Interviewer: A tryptophan sits among leucines and phenylalanines on one face of MntR, a transcriptional regulator from Bacteroidota. That face is the site for a ranked series of variants of a 71-residue minibinder.

The target sequence is: MKNESSTVENYIKTIYSLCDKNGKTTVSAVAERLQNNPASVSNMVRRLHEKGLLENKSKLILSKEGNLLARQLIRKHRLWETFLVRVLNFKWEEVHDIAEQLEHVHSPLLTERLPVFLKYPKFDPHGDPIPDKKGNLPDLNAIPLTEAEVDQLYIFRSVATDKSDFLNYLNKKGLQLGQKWKVTEKEEFDGSVKLLIDENREVYFSETVAQNF

The starting binder is: MRRLSERTRRKLARIARRYGLDPRAIDLFGAIDREDAEQLLRIFERVREERGSEPSDKGRFFVAVFEVLRE

Co-folded model of the target and the binder:
């Protein structure tokens, strides 16, 4: 894989994350996400196509090579988050911004040794699946909290956002991955959810909070 | 791994013990050349500046390791 600039890598990752079910996105969507003007985005899109990272400029469809690059960046990001938490004892709310920068480090020895050192983790500290070397994702086999059935027992396996204020909220509530969760009540009027945690204590979430699970 | 002197390995081992970290982290960092260590130091400094706070003890470990590897 040829080394690309961090700017190119951020565009590829952004296009990958914004793709719909047909693999398409738009210049305006990318420009909004990156907070860049559409002319600059269009110019970069042309360059990405010339580099062989896009197969279609108008629909912003990633080539096979572009898709692989995106998945390898996601893999590095999630491996770095796992390293920061497990090895350096960072908290799960502290690692996203650091990993966002570490994913652009081009060190083949680190890329090869990091997963070996971590014993090939399948999930990062937020519960997100870590792509393997080929870009394949392990199956999370989880449902959103808002879709959970009342009085059924579930395991808290991942969060939908890694924003630090949300994760700090979970920390203050004593909530962590691996806990047994049972929805005891769903309020139809406001969408709120009442949970029994580890068969011990109750927690209440507004609809807005519940949607992050 | 042949990129580290015995003196440098001793420094890294002392840092790992000081911060209570898994000594296997030294094997990972022994793969980092000077240029990569410089890049990693710049990343950690930028994160520190953006957060406006002192790094945690574990962030200080990371910086200390990369400073040794930069030398």
């Amino acid at each position: 894989m040829k080394n690309e600039s961090s700017t190119v890598e951020n565009y590829i990752k952004t296009i990958y994350s914004l793709c719909d079910k047909n693999g398409k996105t738009t210049v305006s969507a990318v420009a909004e996400r990156l907070q860049n003007n559409p002319a600059s985005v269009s110019n970069m899109v042309r360059r990405l196509h010339e580099k062989g990272l896009l197969e279609n400029k108008s629909k912003l469809i990633l080539s096979k090579e572009g898709n692989l690059l995106a998945r390898q960046l996601i893999r590095k990001h999630r491996l770095w988050e796992t390293f920061l938490v497990r090895v350096l004892n960072f908290k799960w709310e502290e690692v996203h911004d650091i990993a966002e920068q570490l994913e652009h480090v081009h060190s083949p020895l680190l890329t090869e040794r990091l997963p070996v050192f971590l014993k090939y983790p399948k999930f990062d500290p937020h519960g997100d699946p870590i792509p393997d070397k080929k870009g394949n994702l392990p199956d999370l086999n989880a449902i959103p909290l808002t879709e959970a059935e009342v009085d059924q027992l579930y395991i808290f396996r991942s969060v939908a956002t890694d924003k630090s204020d949300f994760l700090n909220y979970l920390n203050k509530k004593g909530l962590q991955l691996g806990q047994k969760w049972k929805v005891t009540e769903k309020e139809e009027f406001d969408g709120s959810v009442k949970l029994l945690i580890d068969e011990n204590r109750e927690v209440y979430f507004s609809e807005t909070v519940a949607q992050n699970f | 791994m042949r990129r580290l002197s015995e003196r440098t390995r001793r420094k890294l081992a002392r840092i790992a013990r000081r911060y209570g970290l898994d000594p296997r982290a030294i094997d990972l960092f022994g793969a980092i050349d000077r240029e990569d260590a410089e890049q990693l130091l710049r990343i950690f400094e930028r994160v520190r500046e953006e957060r406006g706070s002192e790094p945690s003890d574990k962030g200080r470990f990371f910086v200390a390791v990369f400073e040794v590897l930069r030398e």

How should we read the comparisons?

Designer: The structures and binding effects are all computed, not measured, and may be mistaken. Each round is compared with the working design, the best so far. Changes are always in the binder.

Interviewer: Is Arg51→His deleterious to binding?

Designer: No, it is predicted to be neutral. In this binder loop, arginine only grazes the target's Glu94, whereas histidine rests against the target's Asp97 and hydrogen-bonds to it. The new bond brings no evident advantage, so Arg51 stays.

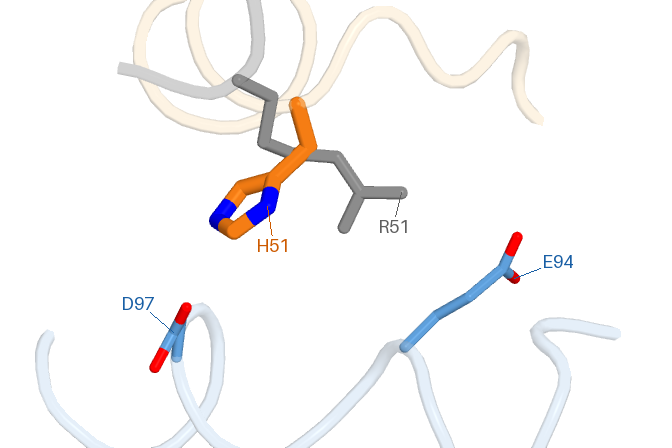
Arg51→His is shown with the old side chain in gray, the new one in orange, and target residues Glu94 and Asp97 in blue. Here and below, any dashes link polar atoms that lie close in one sampled model; the text goes by what most predictions agree on, which may be fewer bonds.

Interviewer: Does Pro55→Arg show enhanced affinity over the working design?

Designer: Yes, predicted affinity is enhanced. Proline, in the binder's fourth helix, has no lasting contact with the target. Arginine lies against the target's Glu94 and forms a salt bridge, while binder Asp36 gains packing with target Ser107. A long, positive side chain plausibly suits this acidic patch. Arg55 is carried forward.

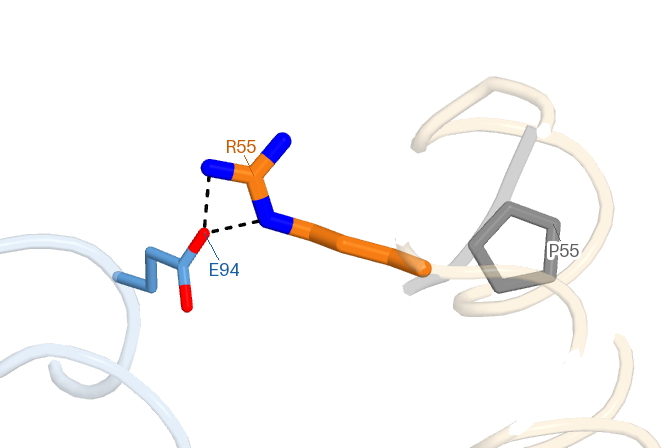
Pro55→Arg is shown with target residue Glu94.

Interviewer: Is Ala25→Val neutral as far as binding goes?

Designer: No, it is computed to be beneficial. Alanine, in the second helix, scarcely reaches the target's Val87 and Phe117. Valine settles against the Phe117 ring, probably burying more nonpolar surface. Binder Arg51 loses a hydrogen bond to the backbone of target Glu94, but Val25 joins the working design.

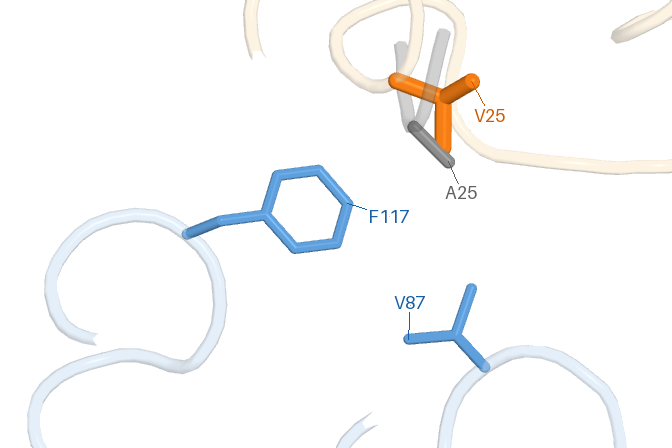
Ala25→Val is shown with target residues Val87 and Phe117.

Interviewer: Does the Gln39→Arg variant hold the target more tightly?

Designer: Seemingly not; its modelled grip loosens. Glutamine, in the third helix, leans on target Val105. Arginine keeps that contact and adds target His104, and hydrogen bonds appear elsewhere, including one from binder Asp36 to target Ser107. These gains don't explain the decline. Gln39 stays.

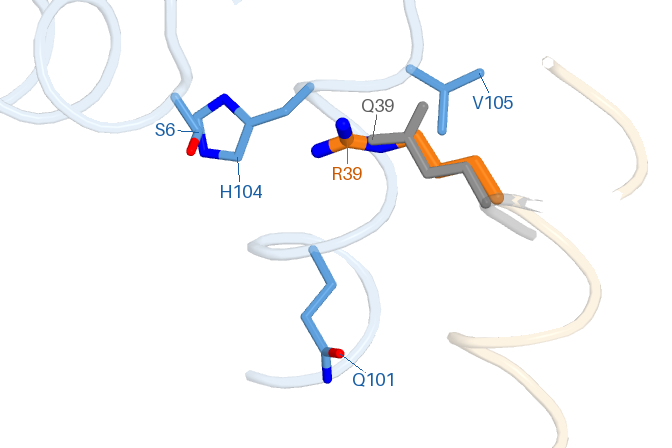
Gln39→Arg is shown with target residues Ser6, Gln101, His104 and Val105.

Interviewer: What would you expect Leu21→Ile/Ala31→Glu/Phe62→Met to do to binding strength, if anything?

Designer: Probably strengthen it, going by the prediction. In the binder's loops, isoleucine keeps leucine's contact with target Leu88, and glutamate skims target Leu109 and Arg113, where alanine skims only Leu109. In the fourth helix, methionine retains phenylalanine's contact with Leu88 but gives up target Phe83. Binder Leu40 also comes to rest on Trp80, the site's tryptophan. The nonpolar surfaces may fit together better, though no single change can take the credit. All three are kept.

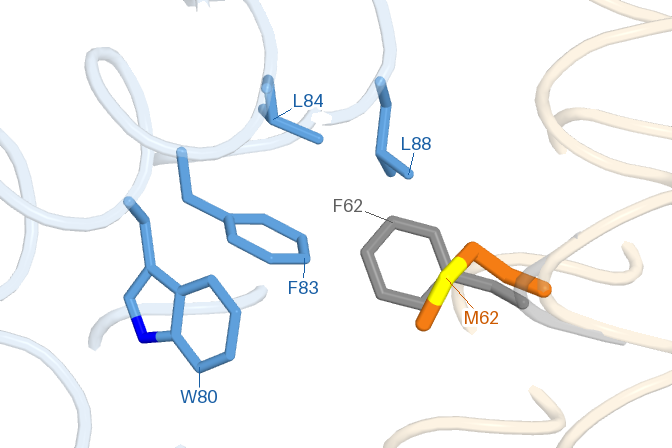
Phe62→Met is shown with target residues Trp80, Phe83, Leu84 and Leu88.

Interviewer: Does Asp57→Ser harm binding?

Designer: No, the predicted effect is neutral. Neither side chain at this fourth-helix position engages the target steadily, which may be why removing the charge matters little. Asp57 remains.

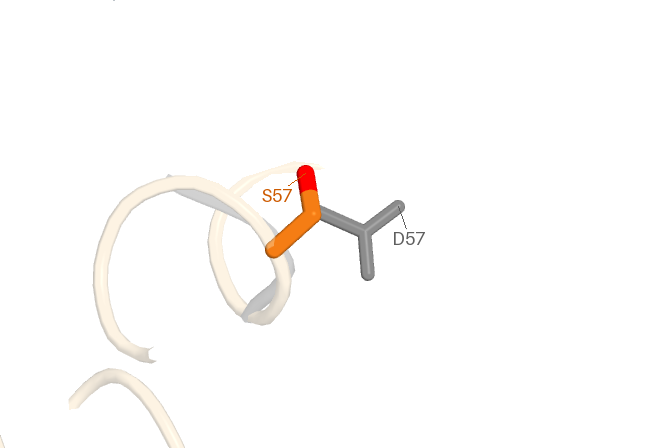
Asp57→Ser is shown with no target residue close enough to draw.

Interviewer: Is affinity enhanced with Phe44→Tyr?

Designer: No, predicted affinity is greatly diminished. From the third helix, phenylalanine nestles among the target's Leu84, Ile98 and Leu102. Tyrosine leaves those partners for target Leu88, and the backbones of binder Leu28 and Gly30 lose their hydrogen bonds to target Arg113. Some contacts form elsewhere without compensating. A buried hydroxyl needs room and a polar partner, and this greasy pocket probably offers neither. Phe44 stays.

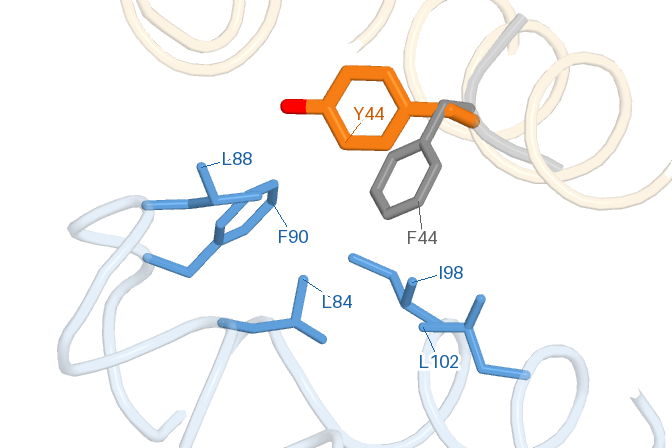
Phe44→Tyr is shown with target residues Leu84, Leu88, Phe90, Ile98 and Leu102.

Interviewer: Is Leu28→Ile/Ile21→Met/Gln39→Gly a neutral combination?

Designer: Yes, neutral in the prediction. In the second helix, Ile28 keeps leucine's packing with target Phe83, Leu114 and Phe117 and its backbone hydrogen bond to target Arg113, but loses packing with Arg113 and target Leu110. Met21 adds target Val87 to the existing Leu88 contact, Gly39 lets go of target Val105, and binder Val25 gains contact with Phe117. Gains and losses may cancel. None of the changes is kept.

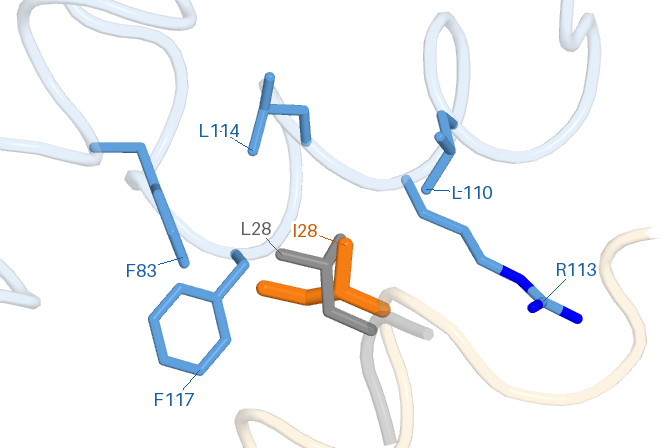
Leu28→Ile is shown with target residues Phe83, Leu110, Arg113, Leu114 and Phe117.

Interviewer: Does Arg70→Leu give a tighter hold?

Designer: Seemingly yes, as modelled. The position lies near the end of the fourth helix, and neither residue makes a persistent contact with the target, so the contacts leave this gain unexplained. Leu70 enters the working design.

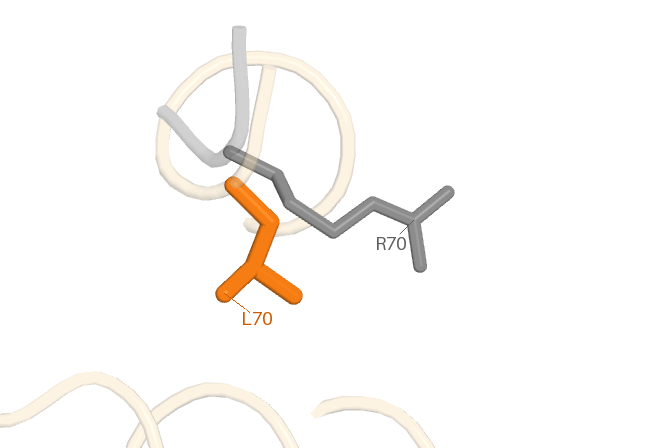
Arg70→Leu is shown with no target residue near enough to draw.

Interviewer: What should Gln39→Leu/Arg55→His/Met62→Trp do to binding?

Designer: It is expected to weaken it greatly. Leu39 touches target Val105 as glutamine does, and Trp62 adds target Phe83 to methionine's Leu88 contact. In the working design, Arg55 lies along target Phe90, Glu94 and Ile98, hydrogen-bonds to the Glu94 backbone and forms a salt bridge with target Asp97. Histidine keeps only the packing with Phe90 and Glu94. Binder Glu54 also loses its salt bridge to target Lys91, although binder Glu31 gains one to target Arg113. Losing arginine's reach and charge is a plausible cause, but it isn't isolated here. The set is dropped.

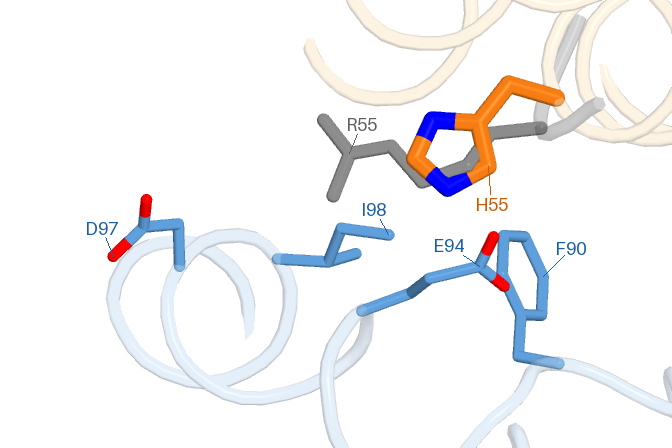
Arg55→His is shown with target residues Phe90, Glu94, Asp97 and Ile98.

Interviewer: Is Asp27→Leu deleterious?

Designer: No, it is computed to be neutral. This second-helix residue hydrogen-bonds to target Arg113 through its backbone, which either amino acid can supply. Binder Ile32 picks up target Leu109 without apparent benefit, and Asp27 stays.

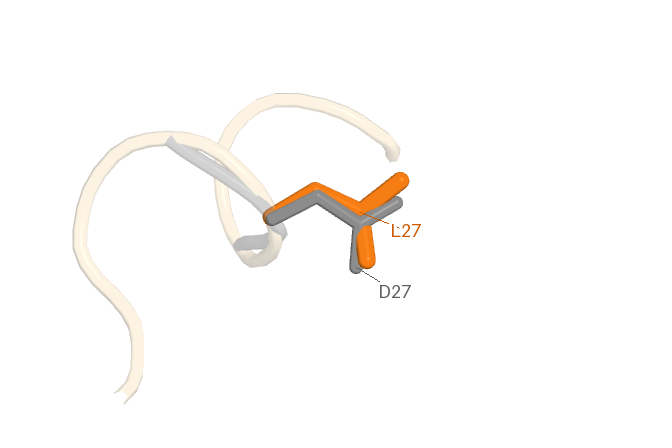
Asp27→Leu is shown with no target residue within drawing range.

Interviewer: Does Ile43→Val/Glu54→His/Met62→Arg enhance affinity?

Designer: No, predicted affinity falls sharply. Valine, in the third helix, keeps isoleucine's contacts with target Gln101 and Leu102. In the following loop, His54 loses glutamate's salt bridge to target Lys91, along with its closeness to the like-charged target Glu94. Arg62 still meets target Leu88, bonds to its backbone and reaches target Phe90. Meanwhile binder Arg55 loses Phe90, and binder Leu40 loses target Val105. A charge against nonpolar residues could be costly, as could the missing salt bridge. Nothing is carried forward.

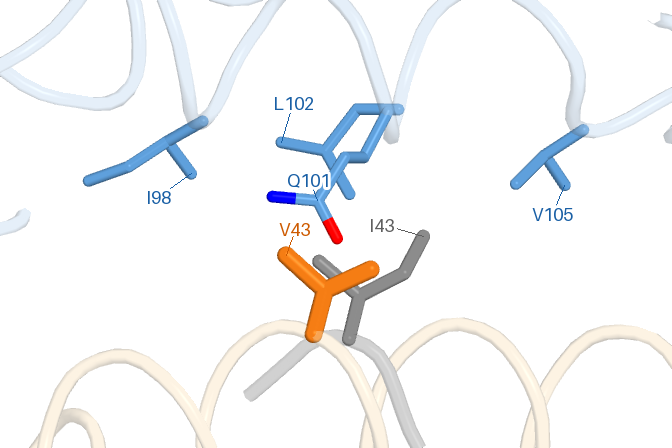
Ile43→Val is shown with target residues Ile98, Gln101, Leu102 and Val105.

Interviewer: Is Phe44→Leu a neutral change?

Designer: No, it is predicted to be severely detrimental. The ring's contacts with target Leu84, Ile98 and Leu102 vanish, and leucine finds no steady replacement. Binder Val47 also parts from target Phe90, and binder Glu54 from target Lys91. Taken with the tyrosine result, this suggests that the pocket needs a side chain both nonpolar and large enough to fill it. Phe44 remains.

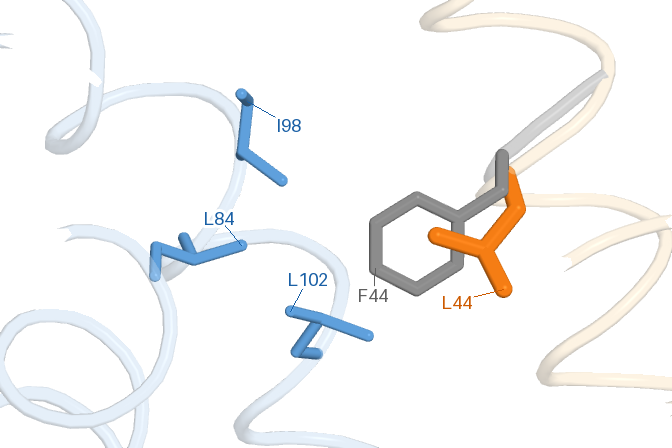
Phe44→Leu is shown with target residues Leu84, Ile98 and Leu102.

Interviewer: Does Leu28→Ile/Phe29→Ser/Lys58→Ala hold on more tightly?

Designer: Seemingly not; its modelled grip is far looser. Ile28 keeps most of leucine's packing but loses target Leu114 and the backbone bond to target Arg113. Next to it, Phe29 covers target Trp80, Phe83 and Leu110, all of which serine abandons. In the fourth helix, Lys58 bonds to the backbone of target Asn89 and pairs with target Glu94, whereas alanine merely touches target Leu88 and Phe90. Since Ile28 also appears in a neutral combination, the lost ring and lysine are likelier causes, though their effects can't be separated. The working design stands.

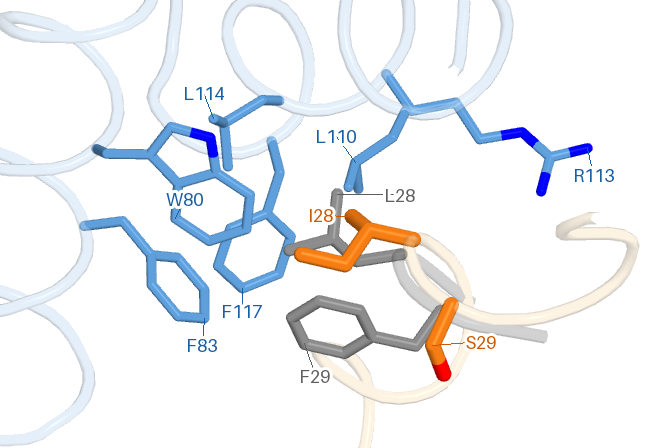
Leu28→Ile/Phe29→Ser is shown with target residues Trp80, Phe83, Leu110, Arg113, Leu114 and Phe117.

Interviewer: What do you expect from Arg24→Pro/Ile43→Glu/Arg55→Lys?

Designer: Probably weaker binding, according to the prediction. Pro24, like arginine, only brushes target Phe117, but proline can strain a helix. Glu43 keeps isoleucine's contacts with target Gln101 and Leu102, placing a charge beside that leucine. Lys55 retains packing with target Phe90 and Glu94 but loses arginine's Ile98 contact, backbone hydrogen bond and Asp97 salt bridge. Any of these could contribute, and none is kept.

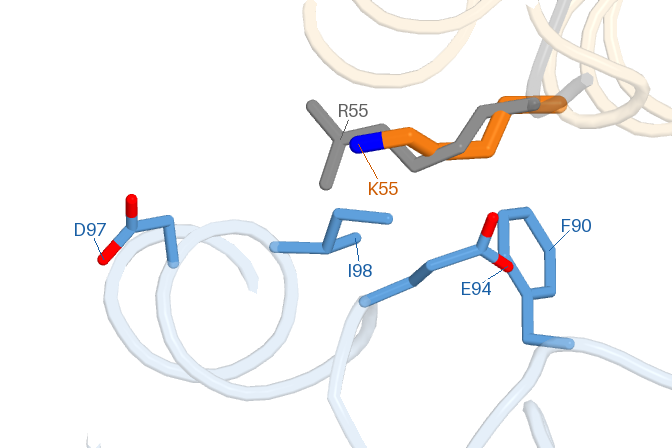
Arg55→Lys is shown with target residues Phe90, Glu94, Asp97 and Ile98.

Interviewer: Which design ranks best overall?

Designer: The one carrying Leu21→Ile/Ala25→Val/Ala31→Glu/Pro55→Arg/Phe62→Met/Arg70→Leu. It is predicted to bind far better than the start, and its interface is modelled with confidence.

Its sequence is: MRRLSERTRRKLARIARRYGIDPRVIDLFGEIDREDAEQLLRIFERVREERGSERSDKGRFMVAVFEVLLE

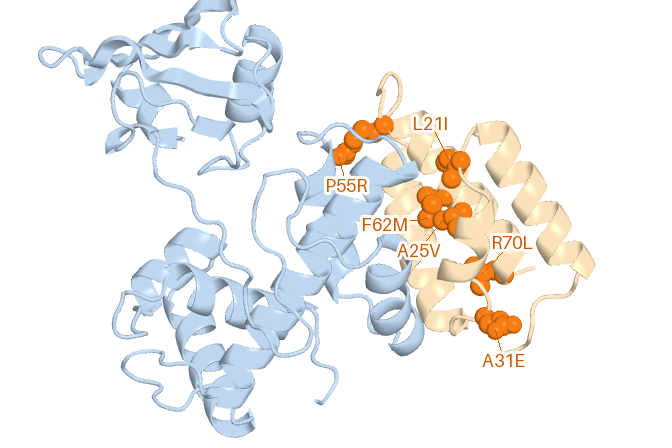
The final complex is shown with the target in pale blue, the binder in pale orange, and side chains that differ from the start as orange spheres.

Interviewer: So what does this target want from a binder?

Designer: The predictions favor a closely fitted nonpolar core. The clearest requirement is the binder's Phe44, set among target Leu84, Ile98 and Leu102. Binder Val25, Leu28 and Phe29 cover the target's aromatic patch of Trp80, Phe83 and Phe117, while the nearby binder backbone hydrogen-bonds to target Arg113. Binder Phe61 and Met62 cover target Leu88.

Beside that core, they favor long, positive side chains facing acidic ones, with binder Arg55 pairing with target Asp97 and binder Lys58 with target Glu94. Arginine's benefit is seen on its own, while the case for lysine rests on a combined change.

They disfavor tyrosine or leucine at binder position 44 and arginine at 39. More tentatively, they argue against removing the ring at 29, shortening Arg55, or putting charges at 43 and 62, where the binder meets the target's leucines.